Substitutions in a minibinder against an antibiotic biosynthesis monooxygenase

The target is an antibiotic biosynthesis monooxygenase from Actinomycetota.

Target sequence: MDAGQAFGFLVTLEAIPGRQHDVIEFLKKARQLVEAEHGTRTWYAFRSGSTTFGIFDTFDTADDRGVHLHGEVRAALEEFGDELFSAPPVITPVEVLGSKPRT

Starting binder, the first baseline: DRIATQIFGVQILLKRALKGIEEVLDYAKETGSPNYKAYVPNFREYMLNTKKELEVLEKYSESAELRQLAKEAIEKIDALLKKIQ

This is the structural model for those sequences.
Amino acid sequence: MDAGQAFGFLVTLEAIPGRQHDVIEFLKKARQLVEAEHGTRTWYAFRSGSTTFGIFDTFDTADDRGVHLHGEVRAALEEFGDELFSAPPVITPVEVLGSKPRT
Amino acid sequence: DRIATQIFGVQILLKRALKGIEEVLDYAKETGSPNYKAYVPNFREYMLNTKKELEVLEKYSESAELRQLAKEAIEKIDALLKKIQ
Repeated sequence: MDAGQAFGFLVTLEAIPGRQHDVIEFLKKARQLVEAEHGTRTWYAFRSGSTTFGIFDTFDTADDRGVHLHGEVRAALEEFGDELFSAPPVITPVEVLGSKPRT
Repeated sequence: DRIATQIFGVQILLKRALKGIEEVLDYAKETGSPNYKAYVPNFREYMLNTKKELEVLEKYSESAELRQLAKEAIEKIDALLKKIQ
């Protein structure tokens, strides 16, 4: 197991109907911030249905995952959770069992 | 349409990005994260670059609302930069 990719979150986001484009903008801005976040190693935001979105990200350590959850994620949920999402985002800690890095 | 998108973008910056940076740094410091010092340089660079873009909006945007939001974001950035000196 690659230590830099051992710790992750799978996040499920269900947009309020009519707010899908705002969720897309929200995720695009999140990407810009996470590029500056030291402990976040990989980050993918995706759309899997008309109102269904997600994030898969990985962290160098469990400590860095905790920093991300209790900082940026907490701020996002506090300020935008009820405005953008029809249900509370589901945040599932994951163990990364394998990956294929690119250069 | 484009003004509204820009306004929402600056609101995300203020309410999520800058608040999130402060909370990440505060949490990492409070919990004794071994990587606390490593978070600072990239966040500083992000905030300095973002401030340059906001200064253009504050000075030249046709929207009074967007100019005011840019001013608020610049003030928050300046406070955070001072905090992490």

All structures and outcomes here are computed predictions, with no measurements behind them.

How does Y39T change affinity, given that the binder's Y39, on helix 2, rests against target E37, H38, G39 and V67 and hydrogen-bonds to D64? It probably lowers it sharply. The variant cannot be placed reliably on the target, perhaps because threonine is too short to fill the site or reach D64.

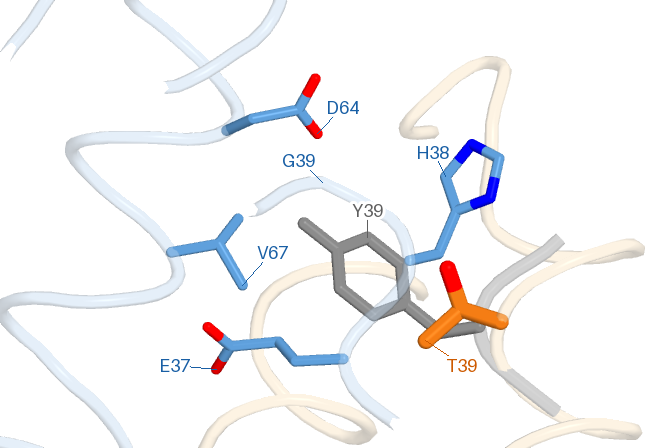
Y39T overlaid on the baseline pose, with the old side chain gray, the new one orange and target E37, H38, G39, D64 and V67 blue. Only one of the repeated predictions is pictured each time, with dashes for its possible hydrogen bonds; the description keeps to bonds found in a majority of the models.

How does Q11L, replacing a helix 1 glutamine that only grazes target F80, alter the interaction? The predicted interaction is greatly diminished. No dependable binding mode emerges, and the glutamine's faint contact does not explain why.

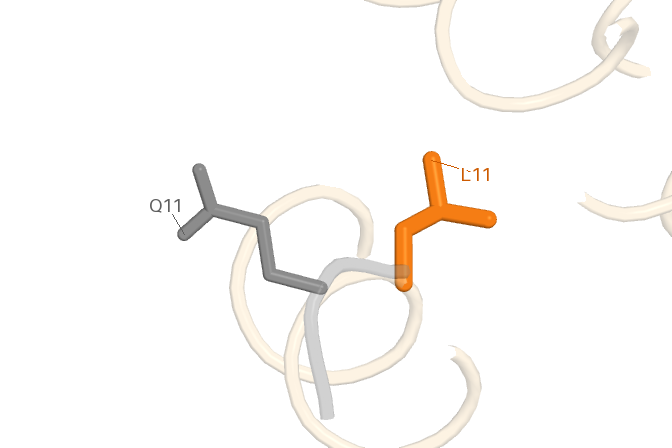
Q11L overlaid on the baseline pose.

What is the impact of R16A, which removes a helix 1 arginine lying against target F26, A76 and F80 and salt-bridged to E72? Most likely strongly positive, and R16A enters the baseline. Alanine keeps the contacts with A76 and F80. Fitting a long, charged side chain into this largely hydrophobic patch may cost more than the salt bridge repays.

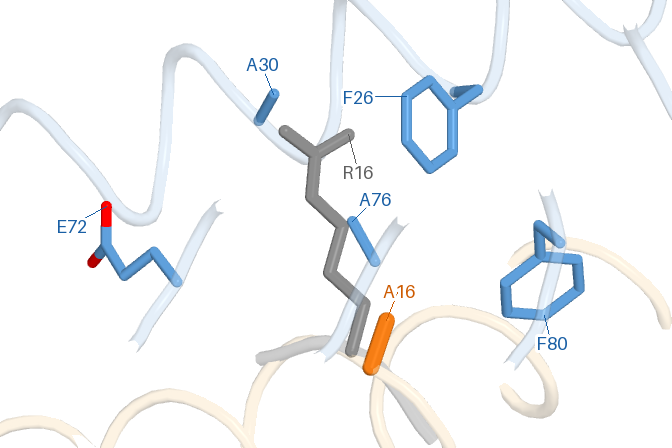
R16A with target F26, A30, E72, A76 and F80.

What is the effect of Y39F, where the tyrosine meets target E37, H38 and V67 and hydrogen-bonds to D64? Unfavourable: predicted binding suffers badly, and no convincing complex forms. Phenylalanine lacks only the hydroxyl, which suggests that this group and its bond to D64 matter.

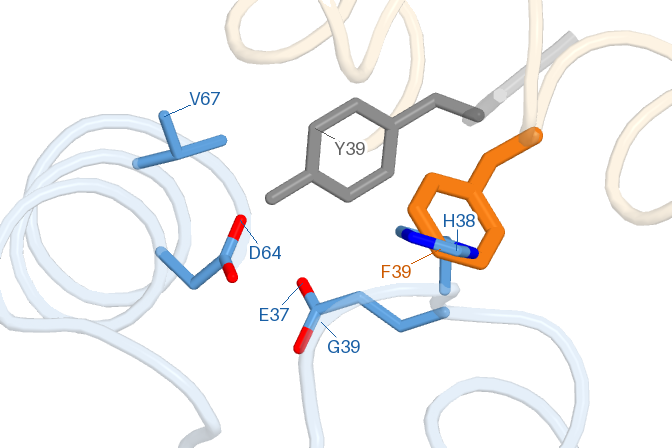
Y39F overlaid on the baseline pose, with target E37, H38, G39, D64 and V67.

Does A38G, trimming a helix 2 alanine that sits against target H38, make a better binder? No, it is predicted to make a worse one. Glycine scarcely reaches H38, although binder E23 gains a salt bridge to target R74. Losing the methyl group probably costs both packing and helix stability.

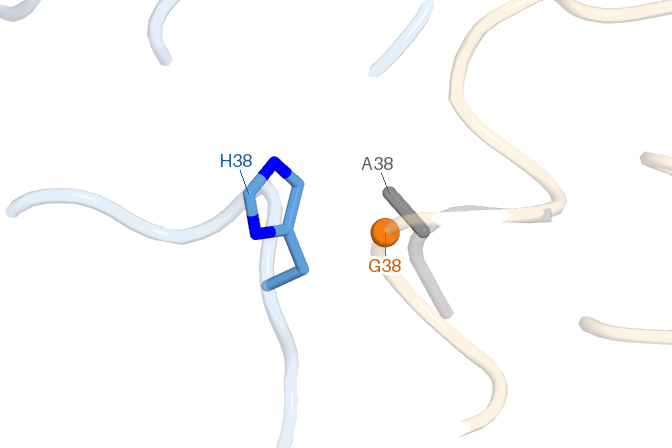
A38G beside target H38.

Does the G20S variant, replacing a helix 1 glycine that skims target G71, E72 and A75, bind more tightly than the baseline? No, it is expected to bind about as tightly, and glycine stays. Serine touches E72 and hydrogen-bonds to its backbone, while binder E23 loses contact with target G71, so gain and loss may cancel.

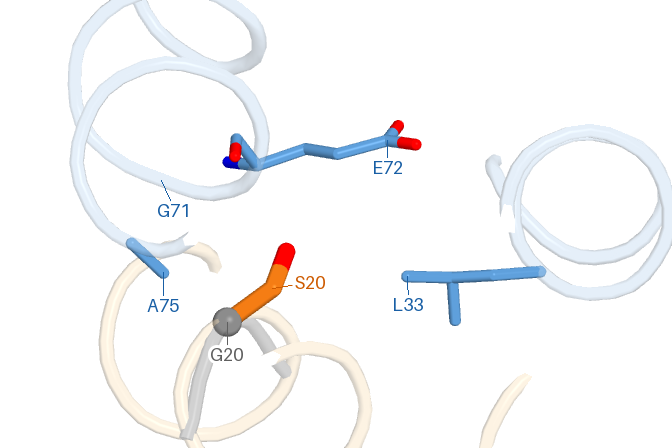
G20S with target L33, G71, E72 and A75.

How does Q11R, at the glutamine that just brushes target F80, change affinity? It probably raises it, and Q11R joins R16A in the baseline. Arginine lies against F80 and forms a salt bridge with target E83, so its long stem and positive tip appear to suit an aromatic surface with an acidic edge. Elsewhere, binder F8 regains contact with target L84, and binder E23 pairs with target R74.

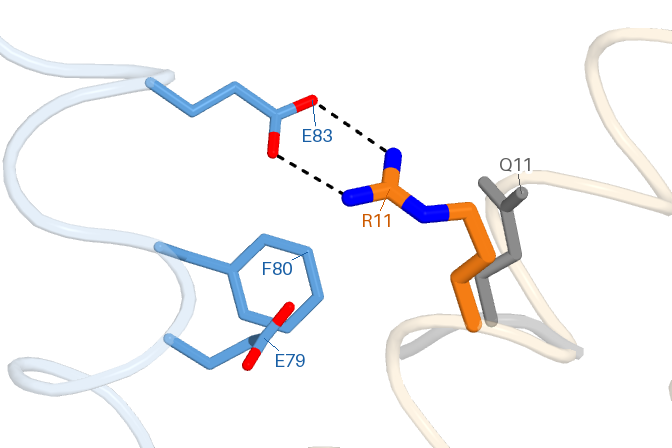
Q11R with target E79, F80 and E83.

How does F8L alter the interaction, when this helix 1 phenylalanine contacts target D22, E25, F80 and L84? It leaves the predicted strength about the same and is not kept. Leucine holds on to D22 and E25 alone, suggesting that the ring's contacts with F80 and L84 are dispensable.

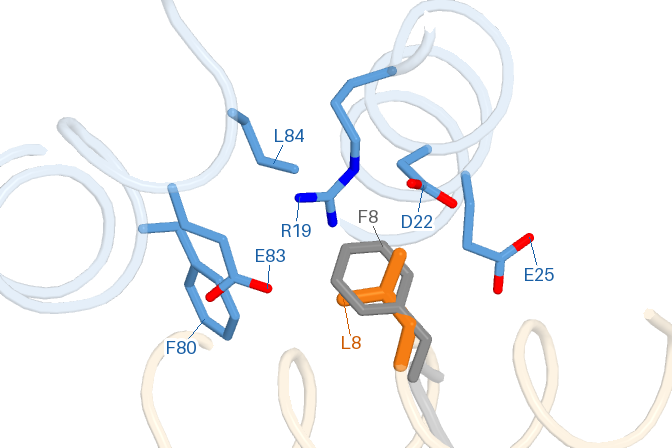
F8L with target D22, E25, F80 and L84.

How would you describe the impact of F8M, at that same phenylalanine among target D22, E25, F80 and L84? Strongly negative, most likely. Methionine retains all but E25, while binder A16 loses target F80 and binder V24 loses target G71. The E25 contact, which leucine preserves, may be important, or the flexible methionine may seat the helix less well.

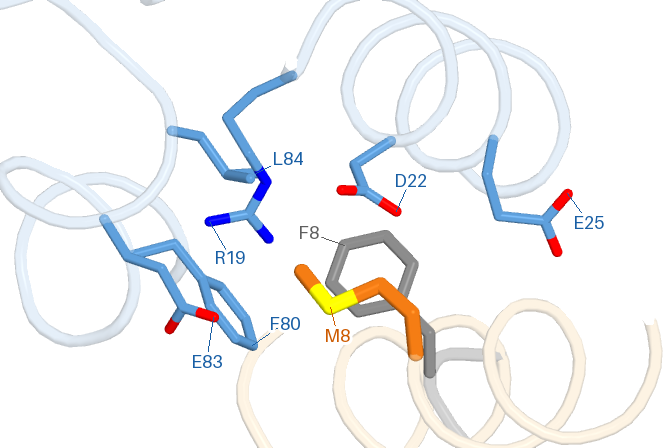
F8M with target D22, E25, F80 and L84.

What effect does R11H have, replacing the arginine that leans on target F80 and pairs with E83? A very unfavourable one: modelled binding suffers heavily. Histidine hardly meets F80 and makes no salt bridge, presumably because it is shorter and mostly uncharged.

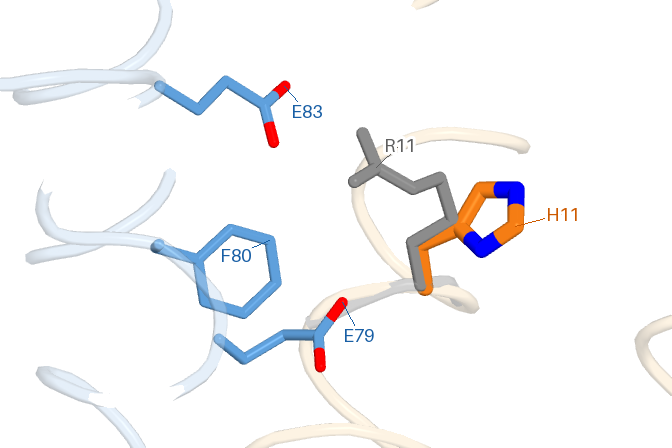
R11H with target E79, F80 and E83.

Does R11Y+V24L make a better binder, given that R11 engages target F80 and E83, and V24, further along helix 1, touches target V67 and G71? No, the prediction is a far worse one, with no trustworthy placement on the target. Tyrosine cannot form the salt bridge and leucine may crowd its site, but this step cannot separate their effects.

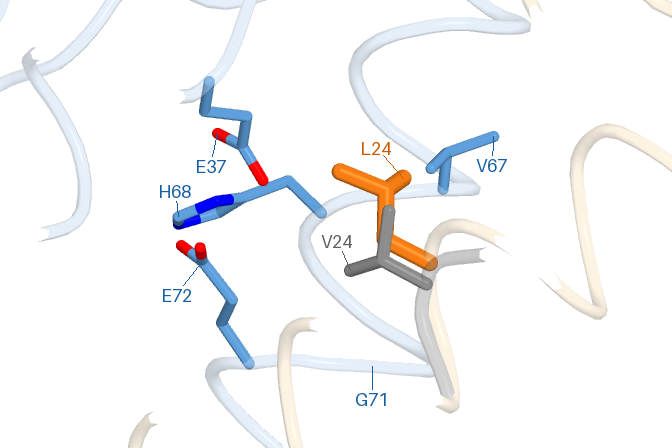
V24L overlaid on the baseline pose, with target E37, V67, H68, G71 and E72.

Does the Y39W variant bind more tightly than the baseline, whose tyrosine contacts target E37, H38, G39 and V67 and hydrogen-bonds to D64? No, it is computed to bind less tightly. Tryptophan keeps E37, H38 and V67 but gives up G39 and the hydrogen bond. Its larger ring seems to supply much of the packing without replacing the hydroxyl.

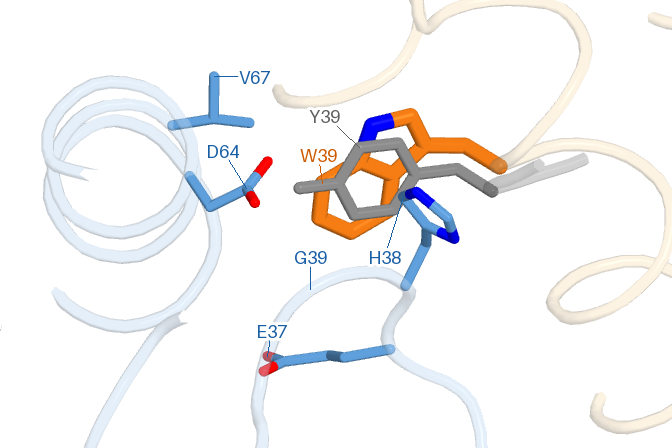
Y39W with target E37, H38, G39, D64 and V67.

How does F43V change affinity, where the helix 2 phenylalanine covers target L33, A36 and E37? It probably lowers it a great deal. The bound arrangement becomes uncertain, plausibly because valine is too small to span this patch and is less suited to a helix.

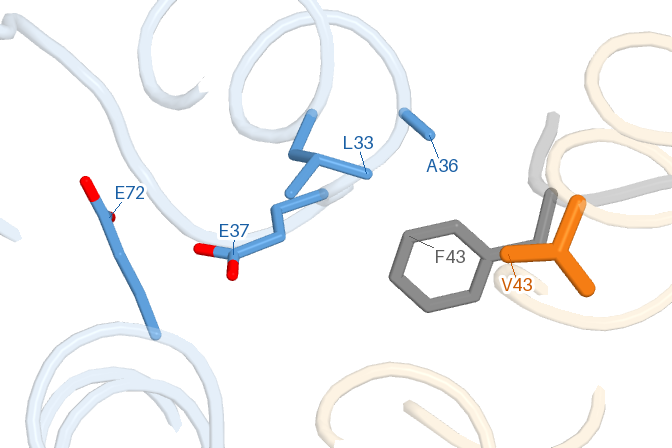
F43V overlaid on the baseline pose, with target L33, A36, E37 and E72.

How is the interaction altered by Y46W, at a helix 2 tyrosine resting on target L33 and A36? It is predicted to be diminished. Tryptophan preserves those contacts and adds a hydrogen bond to the backbone of target Q32, so the contacts do not account for the decline.

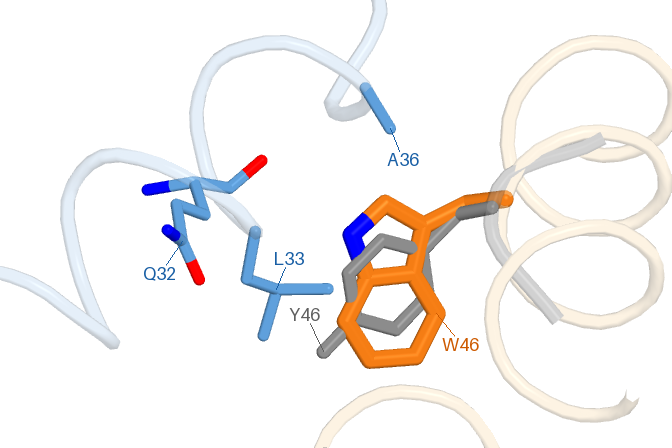
Y46W with target Q32, L33 and A36.

What is the impact of Y27I, replacing a helix 1 tyrosine that lies across target V67 and H70? Most likely very negative. Isoleucine makes no lasting contact with the target, and nearby interactions rearrange: target D63, for example, hydrogen-bonds to binder N35 instead of S33. The ring's reach may be what steadies this end of the interface.

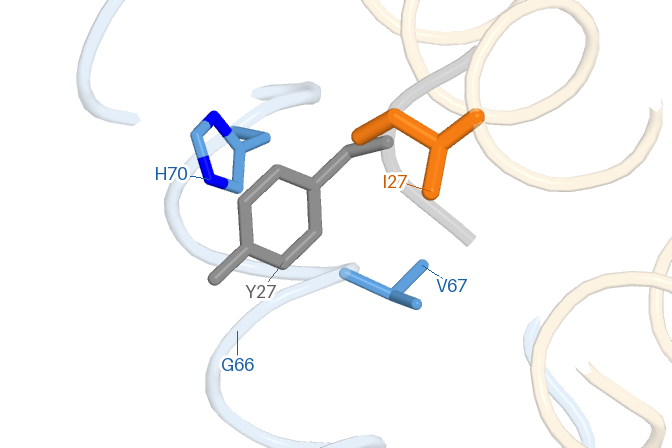
Y27I with target G66, V67 and H70.

How would you characterise the effect of A17N, at a helix 1 alanine only marginally in touch with target L33? Favourable: predicted binding improves, and A17N is added to the baseline. Asparagine settles against L33 and hydrogen-bonds to the backbone of target K29, which probably explains the gain. Binder Y46 also picks up target Q32, while binder E23 loses its salt bridge to target R74.

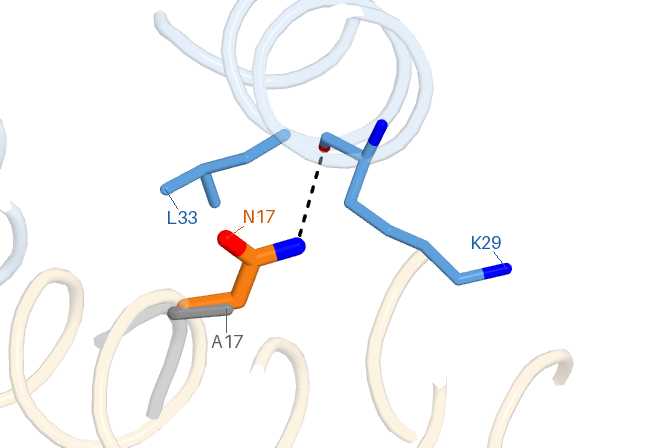
A17N with target K29 and L33.

Does R11V+G20Q make a better binder, when R11 contacts target F80 and pairs with E83, and G20 lightly touches target G71, E72 and A75? No, a much worse one is expected, and no clear docking arrangement emerges. Valine removes the positive charge and glutamine may be too bulky for the glycine's site; either or both could be responsible.

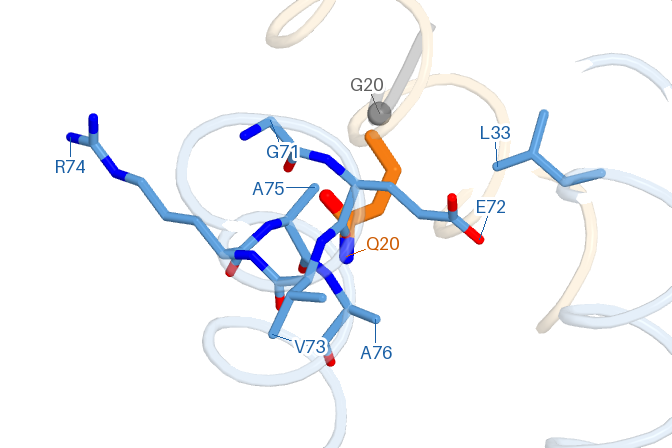
G20Q overlaid on the baseline pose, with target L33, G71, E72, A75 and A76.

Does the V24G+S33N variant bind more tightly than the baseline, in which V24 sits against target V67, G71 and E72 and loop residue S33 hydrogen-bonds to target D63? Yes, it is predicted to bind more tightly, and both substitutions are kept. Glycine only skims target V67, H70 and G71, while asparagine hydrogen-bonds to target D64. Binder R11 adds a salt bridge to target E79, Y27 reaches target G66, and Y39 bonds to the backbone of target G39. Binder E23 no longer touches target G71 or lies near the like-charged E78. The binder may be settling into a better fit, though neither substitution can be credited alone.

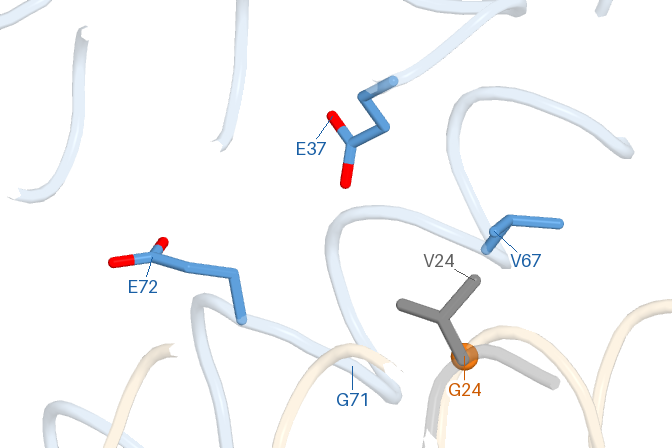
V24G with target E37, V67, G71 and E72.

The best design overall is Q11R+R16A+A17N+V24G+S33N, which has a confidently modelled interface and is predicted to bind far better than the start.

Its sequence: DRIATQIFGVRILLKANLKGIEEGLDYAKETGNPNYKAYVPNFREYMLNTKKELEVLEKYSESAELRQLAKEAIEKIDALLKKIQ

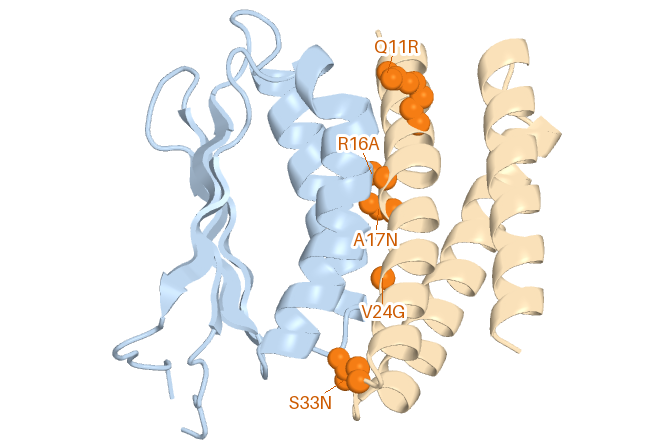
The whole final complex, with the target pale blue, the binder pale orange and side chains that differ from the start as orange spheres.

What does this target want from a binder? The predictions favour aromatic side chains on both contacting helices: Y27 against target V67 and H70, F43 and Y46 over target L33 and A36, and Y39 against the target loop from E37 to G39, with a hydrogen bond to D64. Alanine is preferred to glycine at binder position 38, and position 8 accepts phenylalanine or leucine beside target D22 and E25.

Along helix 1, they also favour arginine at 11 for target F80, E79 and E83, a small alanine at 16 facing target A76 and F80, and asparagine at 17 for the backbone of target K29. Glycine or serine serves at binder position 20, while glycine at 24 and asparagine at 33 are supported only as a pair.

The predictions argue against methionine at 8, leucine or histidine at 11, arginine at 16, short branched side chains at 27, 39 or 43, phenylalanine at 39, and tryptophan at 39 or 46. An extra hydrogen bond or salt bridge appears to help only when the side chain carrying it also fits.